# Designing a minibinder for ribosomal protein eS24

The target is small ribosomal subunit protein eS24 from an unclassified Candidatus Bathyarchaeota archaeon.

Target sequence: MEVKKSSEKDNPLLKRKEVSFFIDHPSAGTPQLFEVRTALASMYGVSDDRVYVLNLTTLTGTNRTVGEAEVYDQAETTRVVLPKHIQLRNVQGRGRGGEKEAAKD

Starting binder: DREELEDFEENMTSFAKFVKEELRKASKEEKKILKELIKDYRKYDKKYLKELEKEEKKYLKEIKKLKKKFKNLMRELYRLL

Predicted structure:
Amino acid sequence: MEVKKSSEKDNPLLKRKEVSFFIDHPSAGTPQLFEVRTALASMYGVSDDRVYVLNLTTLTGTNRTVGEAEVYDQAETTRVVLPKHIQLRNVQGRGRGGEKEAAKD
Amino acid sequence: DREELEDFEENMTSFAKFVKEELRKASKEEKKILKELIKDYRKYDKKYLKELEKEEKKYLKEIKKLKKKFKNLMRELYRLL
């Protein structure tokens, strides 16, 4: 999959880049969050733990998904400025902690 | 579960402390950035607390206390803007 930047804004106060991006997937379904996170990390040459995807939305009637992500200078900053549940969604791929997934099974 | 609630409380308390410190020294443009950060944080945490209240009936009383603390912290941050 190829992730393309729509825009990028540096936020030096919060030590992050705020990225709007899109993905064209004519032969594939909507990309999963972990796939997008890894692709963005590769694009910026950083480890996955510095990249947090905020949202992914597939545009109705298209094969285009749009989203927003944040690329941090340091992973430690995310523990202060990001809500805990967004951090967990990007690490575990769910809205709540991994205990709920394990308990379900 | 209790650890999840404790982690949430620590996260929002740390967030509020960070924002208060940054607001005291922020320029006009930096305050706009912090305002958007507070707005986004509030939106995501409010949604999360609603979901938590529905799913964790065992801890409902504690979750309601966290909601009140969260609202008070957000009000305090908005007052400093």

All structures and outcomes here are computed predictions, and none has been confirmed by experiment.

## Around the binder's second helix

What is the expected binding outcome of L37F/Y48H/E56N? Probably diminished binding. These mutations enlarge Leu37 and shrink Tyr48 in the binder's second helix, and remove the charge of Glu56 in a loop. Neither design docks convincingly, so contacts cannot explain the difference, and the starting design stays.

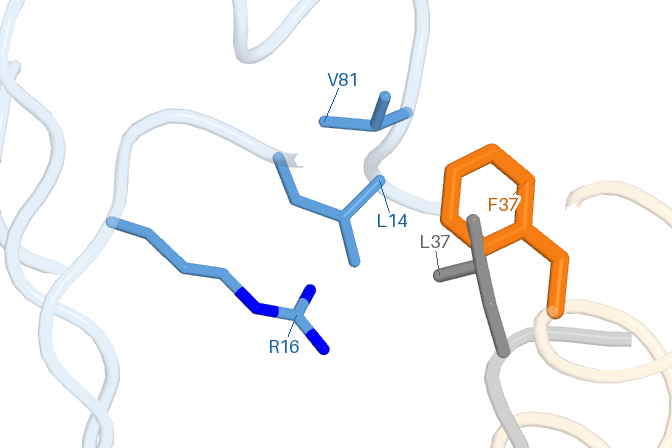
L37F near target Leu14, Arg16 and Val81, with the old side chain gray, the new one orange and the target's residues blue. The close-ups each come from a single predicted structure, whose polar contacts are dashed; the text follows the consensus of the predictions, so the two can differ.

Does F18V/L37M/Y41M clear the bar set by the best design so far? No, it is predicted to fall short. The binder trades aromatic rings in its first and second helices for aliphatic side chains, and Leu37 for a more flexible methionine. Its placement remains uncertain, leaving the cause unknown.

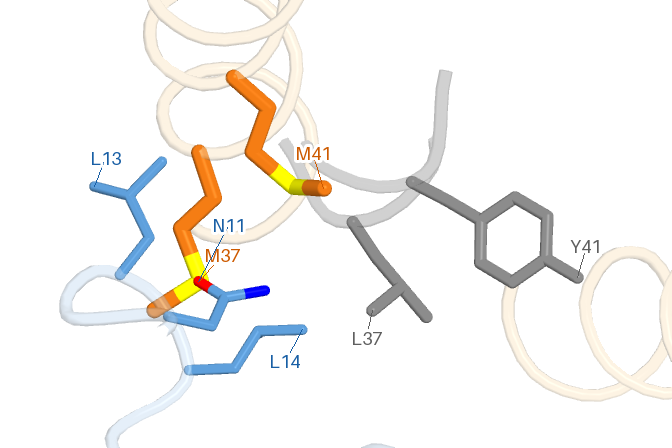
L37M/Y41M near target Asn11, Leu13 and Leu14, with the old binder overlaid on the new pose.

If the best design so far acquires I33K, which way does binding move? Downward, most likely. A hydrophobic side chain in the second helix becomes long and charged, but there is still no reliable interface to interpret.

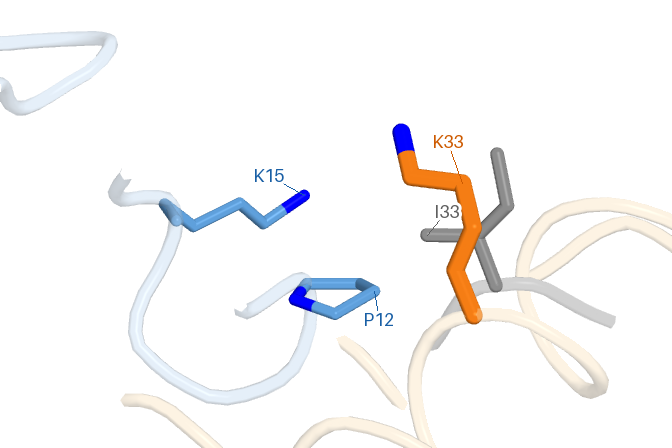
I33K near target Pro12 and Lys15, with the old binder overlaid on the new pose.

In what direction, if any, does E30D move predicted binding? Upward. The binder now takes a credible position, with its Asp30 resting against target Leu13. Aspartate keeps glutamate's charge and is one carbon shorter, so the gain may reflect a closer fit. This becomes the best design so far.

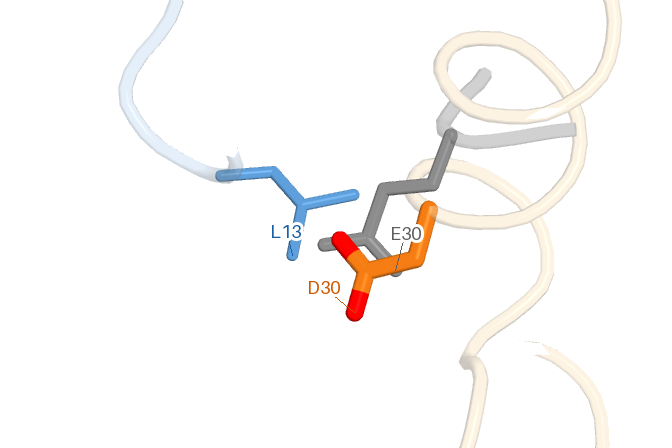
E30D beside target Leu13.

Is E3R/D45N deleterious to binding? No, it is predicted to be highly advantageous, and both mutations are kept. Binder position 3, in the first helix, has no lasting target contact before or after. In the second helix, Asn45 lies against target Pro83 as Asp45 does, but lacks its hydrogen bond to His85. These contacts do not explain the gain. Both mutations make the binder less negative, though neither is tested alone.

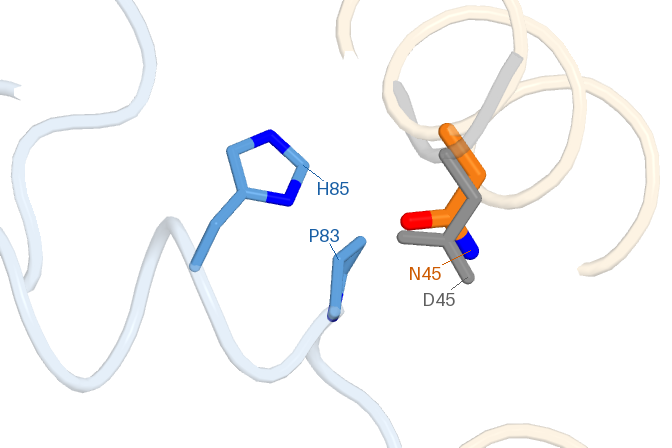
D45N beside target Pro83 and His85.

## Near the target's Leu14 and Pro83

How does binding shift if the binder takes on F18V/E55Y? It probably weakens greatly. In the best design so far, Phe18 of the first helix covers target Leu14, Val80 and Val81, while Glu55 of the second forms a salt bridge with target Arg96. The variant has no dependable pose. Valine may be too short to span that hydrophobic patch, and tyrosine cannot supply the charge, so either could be responsible.

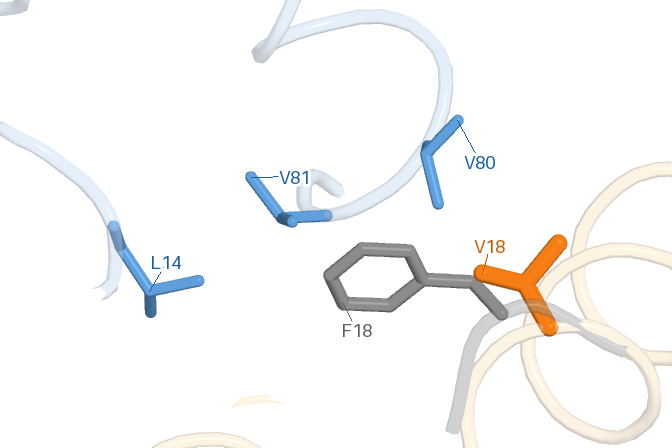
F18V beside target Leu14, Val80 and Val81.

What is the expected binding outcome of I33M? Probably diminished binding. Binder Ile33 touches target Leu13 and Leu14, whereas Met33 touches Pro12 and Leu13. Binder Asp40 also comes close to the similarly charged target Glu70. A compact, branched side chain seems to suit the leucines better than a long, flexible one.

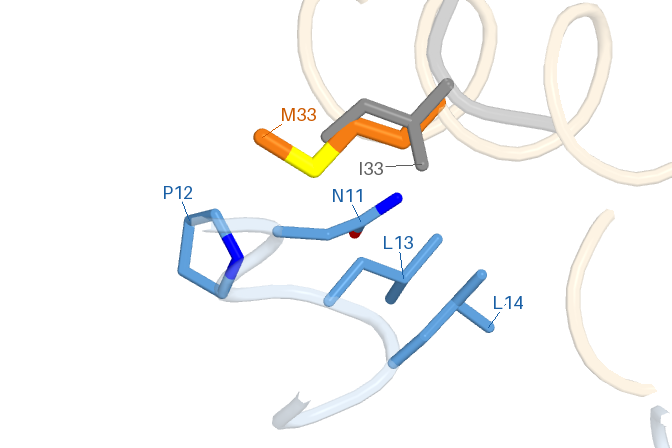
I33M beside target Asn11, Pro12, Leu13 and Leu14.

Does F18M/Y41T/Y44K at least match the best design so far? No, it is predicted to fall far short, and the docking becomes unreliable. Along with the ring of Phe18, the binder gives up two tyrosines in its second helix. Tyr41 lies against target Leu82 and Pro83, while Tyr44 contacts Leu54 and Ile86 and hydrogen-bonds to Asn55 and Glu68. Losing so much aromatic surface is a plausible cause, but no single mutation can be blamed.

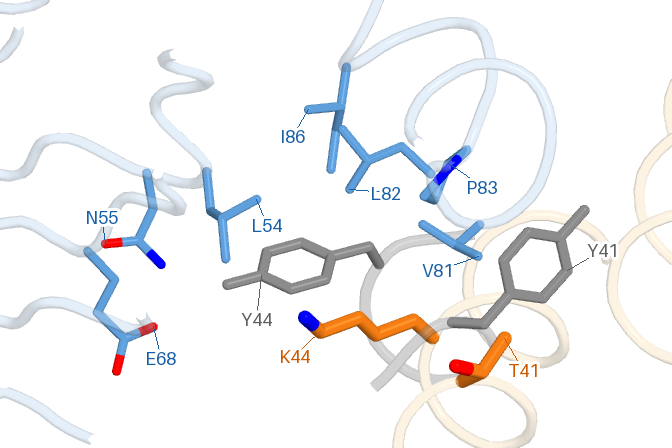
Y44K/Y41T near target Leu54, Asn55, Glu68, Leu82, Pro83 and Ile86, with the variant overlaid on the earlier pose.

If the best design so far acquires D1Y, which way does binding move? Sharply downward, most likely. Neither aspartate nor tyrosine at the binder's N-terminus makes a stable target contact, so the contacts leave this result unexplained.

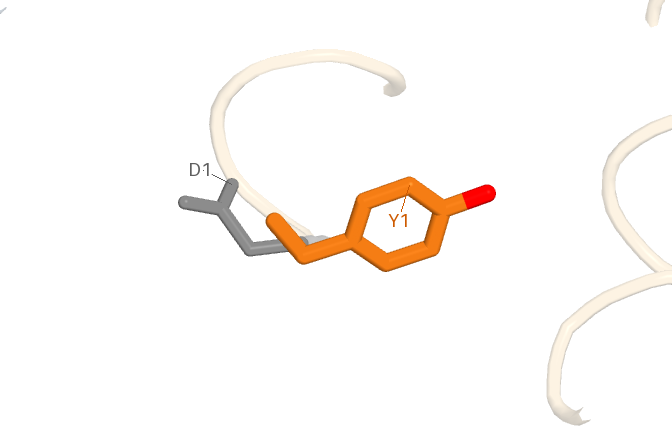
D1Y, with the old binder overlaid on the new pose and no target residue close enough to draw.

In what direction does D7G/I33V/Y44S move predicted binding? Upward, and all three mutations are carried forward. Gly7 in the binder's first helix grazes target Lys84, as Asp7 does, and Val33 retains contact with Leu13 and Leu14. Ser44 gives up the tyrosine's contacts and hydrogen-bonds to target His85 instead.

Elsewhere, binder Asn45 gains a hydrogen bond to His85, binder Asn11 gains one to the backbone of target Lys84, and binder Tyr41 loses touch with Leu82. Smaller side chains may let these polar groups meet, although this round cannot say which mutation matters.

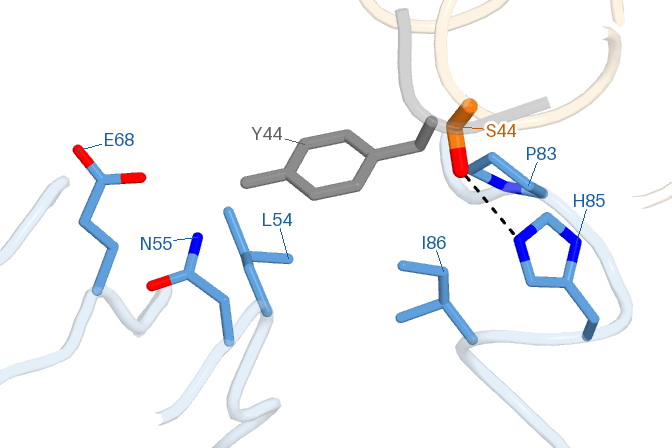
Y44S among target Leu54, Asn55, Glu68, Pro83, His85 and Ile86.

## The binder's first helix and its neighbors

Is F15I deleterious to binding? Yes, severely so in the prediction. Phe15 in the binder's first helix sits against target Val81, and with isoleucine the binder no longer docks convincingly. Since this mutation comes alone, it suggests that hydrophobicity is not enough here and that the ring's reach or flat shape matters.

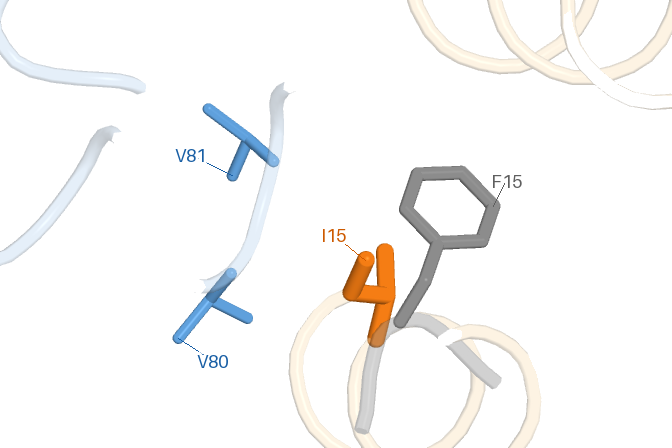
F15I beside target Val80 and Val81, with the variant overlaid on the earlier pose.

How does binding shift with E4Q/Y41Q? It likely weakens a great deal. Glu4 in the binder's first helix forms a salt bridge with target Arg94, whereas neutral Gln4 only brushes Ala102. Gln41 still meets target Pro83, but binder Asn45 loses both its contact with Pro83 and its hydrogen bond to His85. Aromatic rings stack well on proline, so the tyrosine may help seat this region, though the lost charge could also contribute.

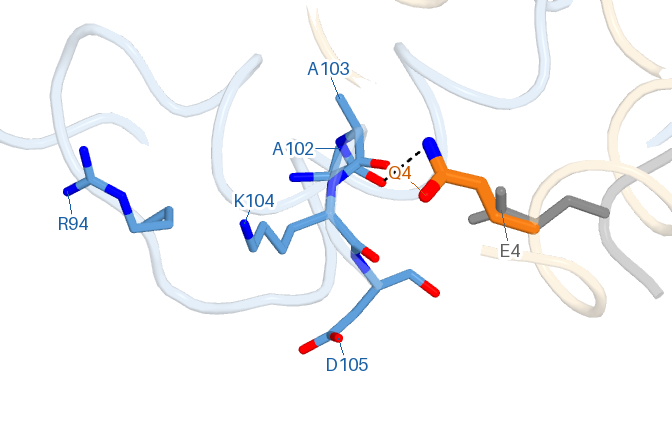
E4Q near target Arg94 and the segment from Ala102 to Asp105.

What is the expected binding outcome of F18L/L34Y? Probably much diminished binding. Binder Leu18 keeps only target Val80 from the patch that phenylalanine covers. In the second helix, Tyr34 reaches target Leu14 in addition to Leu13, which Leu34 already touches. Meanwhile, binder Leu37 loses Val81, and Asn45 loses Pro83 and His85. Moving the ring from one helix to the other appears to disturb the wider fit.

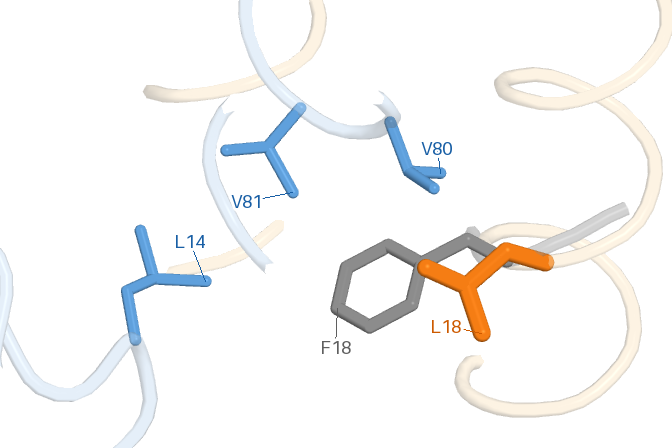
F18L beside target Leu14, Val80 and Val81.

Does E4I/G7M/D30A hold its own against the best design so far? No, it is predicted to fall well short, with no trustworthy pose. The binder loses the acid that pairs with target Arg94, gains bulk beside Lys84 and shortens the side chain touching Leu13. Any of these could contribute.

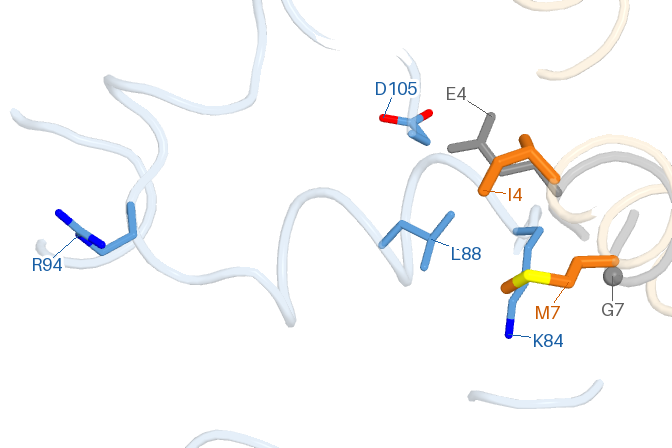
E4I/G7M near target Lys84, Leu88, Arg94 and Asp105.

If the best design so far acquires F18S/E22A/L34F, which way does binding move? Steeply downward, most likely, and the binder's placement becomes uncertain. Small, polar serine is a poor substitute for Phe18 on the target's hydrophobic patch. Alanine also replaces Glu22, which skims target Leu13 from the first helix, and a ring at position 34 may crowd that same leucine. Their separate effects are unknown.

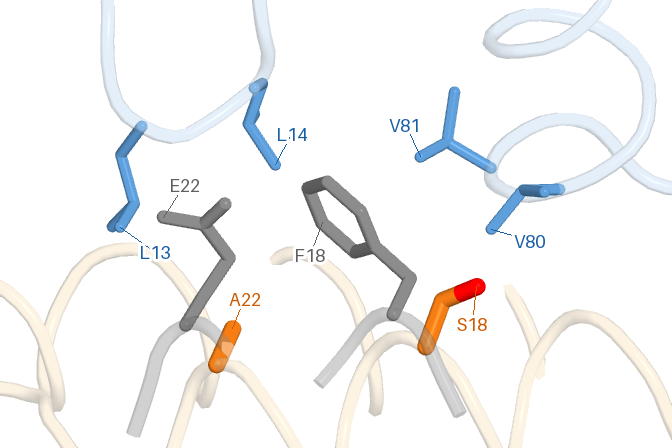
F18S/E22A near target Leu13, Leu14, Val80 and Val81.

In what direction does G7N/F8M/N11L move predicted binding? Far downward, leaving no convincing pose. Binder Asn11, in the first helix, hydrogen-bonds to the backbone of target Arg79, Leu82 and Lys84 and nestles against Pro83 and Lys84. Leucine is similar in size, but its side chain cannot form hydrogen bonds. That is the likeliest explanation, although binder Gly7 and Phe8, both lightly touching Lys84, change too.

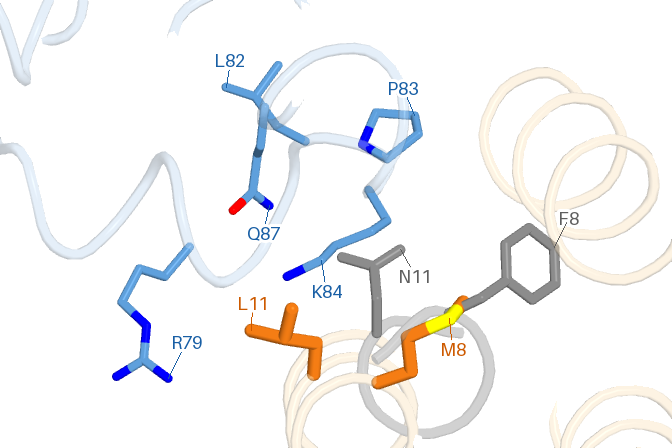
N11L/F8M near target Arg79, Leu82, Pro83, Lys84 and Gln87.

Is E4D/R42E/K71L deleterious to binding? No, it is predicted to be advantageous, and the mutations are kept. Binder Asp4 loses glutamate's salt bridge to target Arg94 and just grazes Leu88, so that bridge appears dispensable. Positions 42 and 71, in the second and third helices, have no consistent target contact before or after. Binder Ser44 adds a backbone hydrogen bond to target His85, while Asn45 loses its bond to that residue. This exchange does not clearly explain the gain.

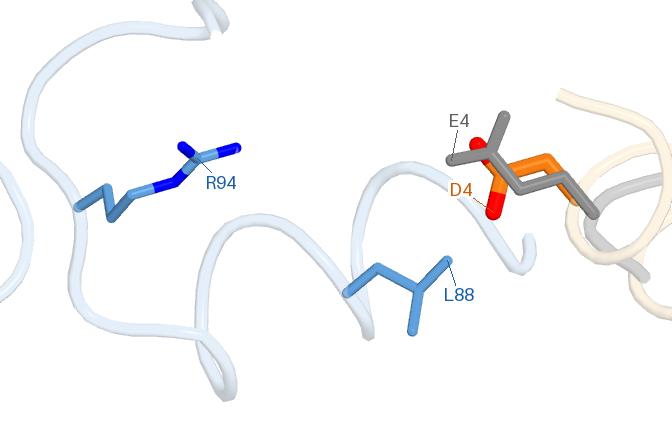
E4D near target Leu88 and Arg94.

## The whole interface

The best design overall carries E3R/E4D/D7G/E30D/I33V/R42E/Y44S/D45N/K71L. It is predicted to bind far better than the starting design, with a confidently modelled interface.

Final binder: DRRDLEGFEENMTSFAKFVKEELRKASKEDKKVLKELIKDYEKSNKKYLKELEKEEKKYLKEIKKLKKKFLNLMRELYRLL

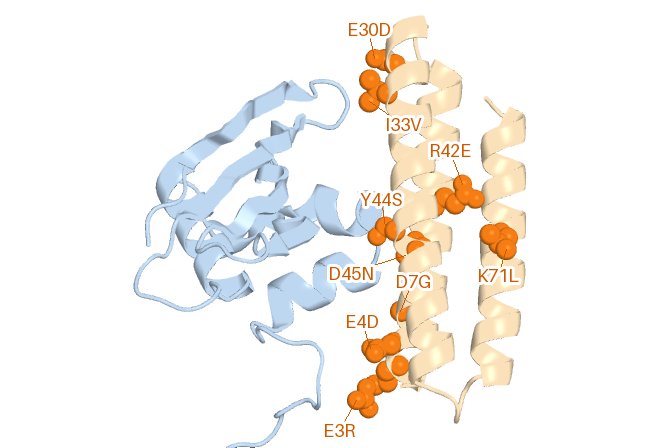
The final complex, with the target pale blue, the binder pale orange and side chains that differ from the start as orange spheres.

The predictions favor hydrophobic cover over target Leu13, Leu14, Val80 and Val81. The binder's first helix supplies Phe15 and Phe18, and its second supplies Val33, Leu34 and Leu37, with the short Asp30 also against Leu13. The evidence for a ring is most direct at position 15. Every replacement of Phe18 fares worse too, but always alongside other mutations.

Around target Arg79 to His85, the predictions favor small polar side chains and a ring against the proline. Binder Asn11 bonds to the target backbone, and Ser44 bonds to His85. Binder Tyr41 and Asn45 rest on Pro83, and Tyr48 rests on His85. An acid at position 4 and glycine at position 7 accompany the better designs, though neither is tested alone.

On their own, isoleucine at binder position 15, methionine or lysine at 33, and tyrosine at 1 are all predicted to weaken binding. With less certainty, the predictions also advise against removing the rings at 18 and 41, adding a ring at 34, or replacing the amide of binder Asn11 with a hydrophobic side chain.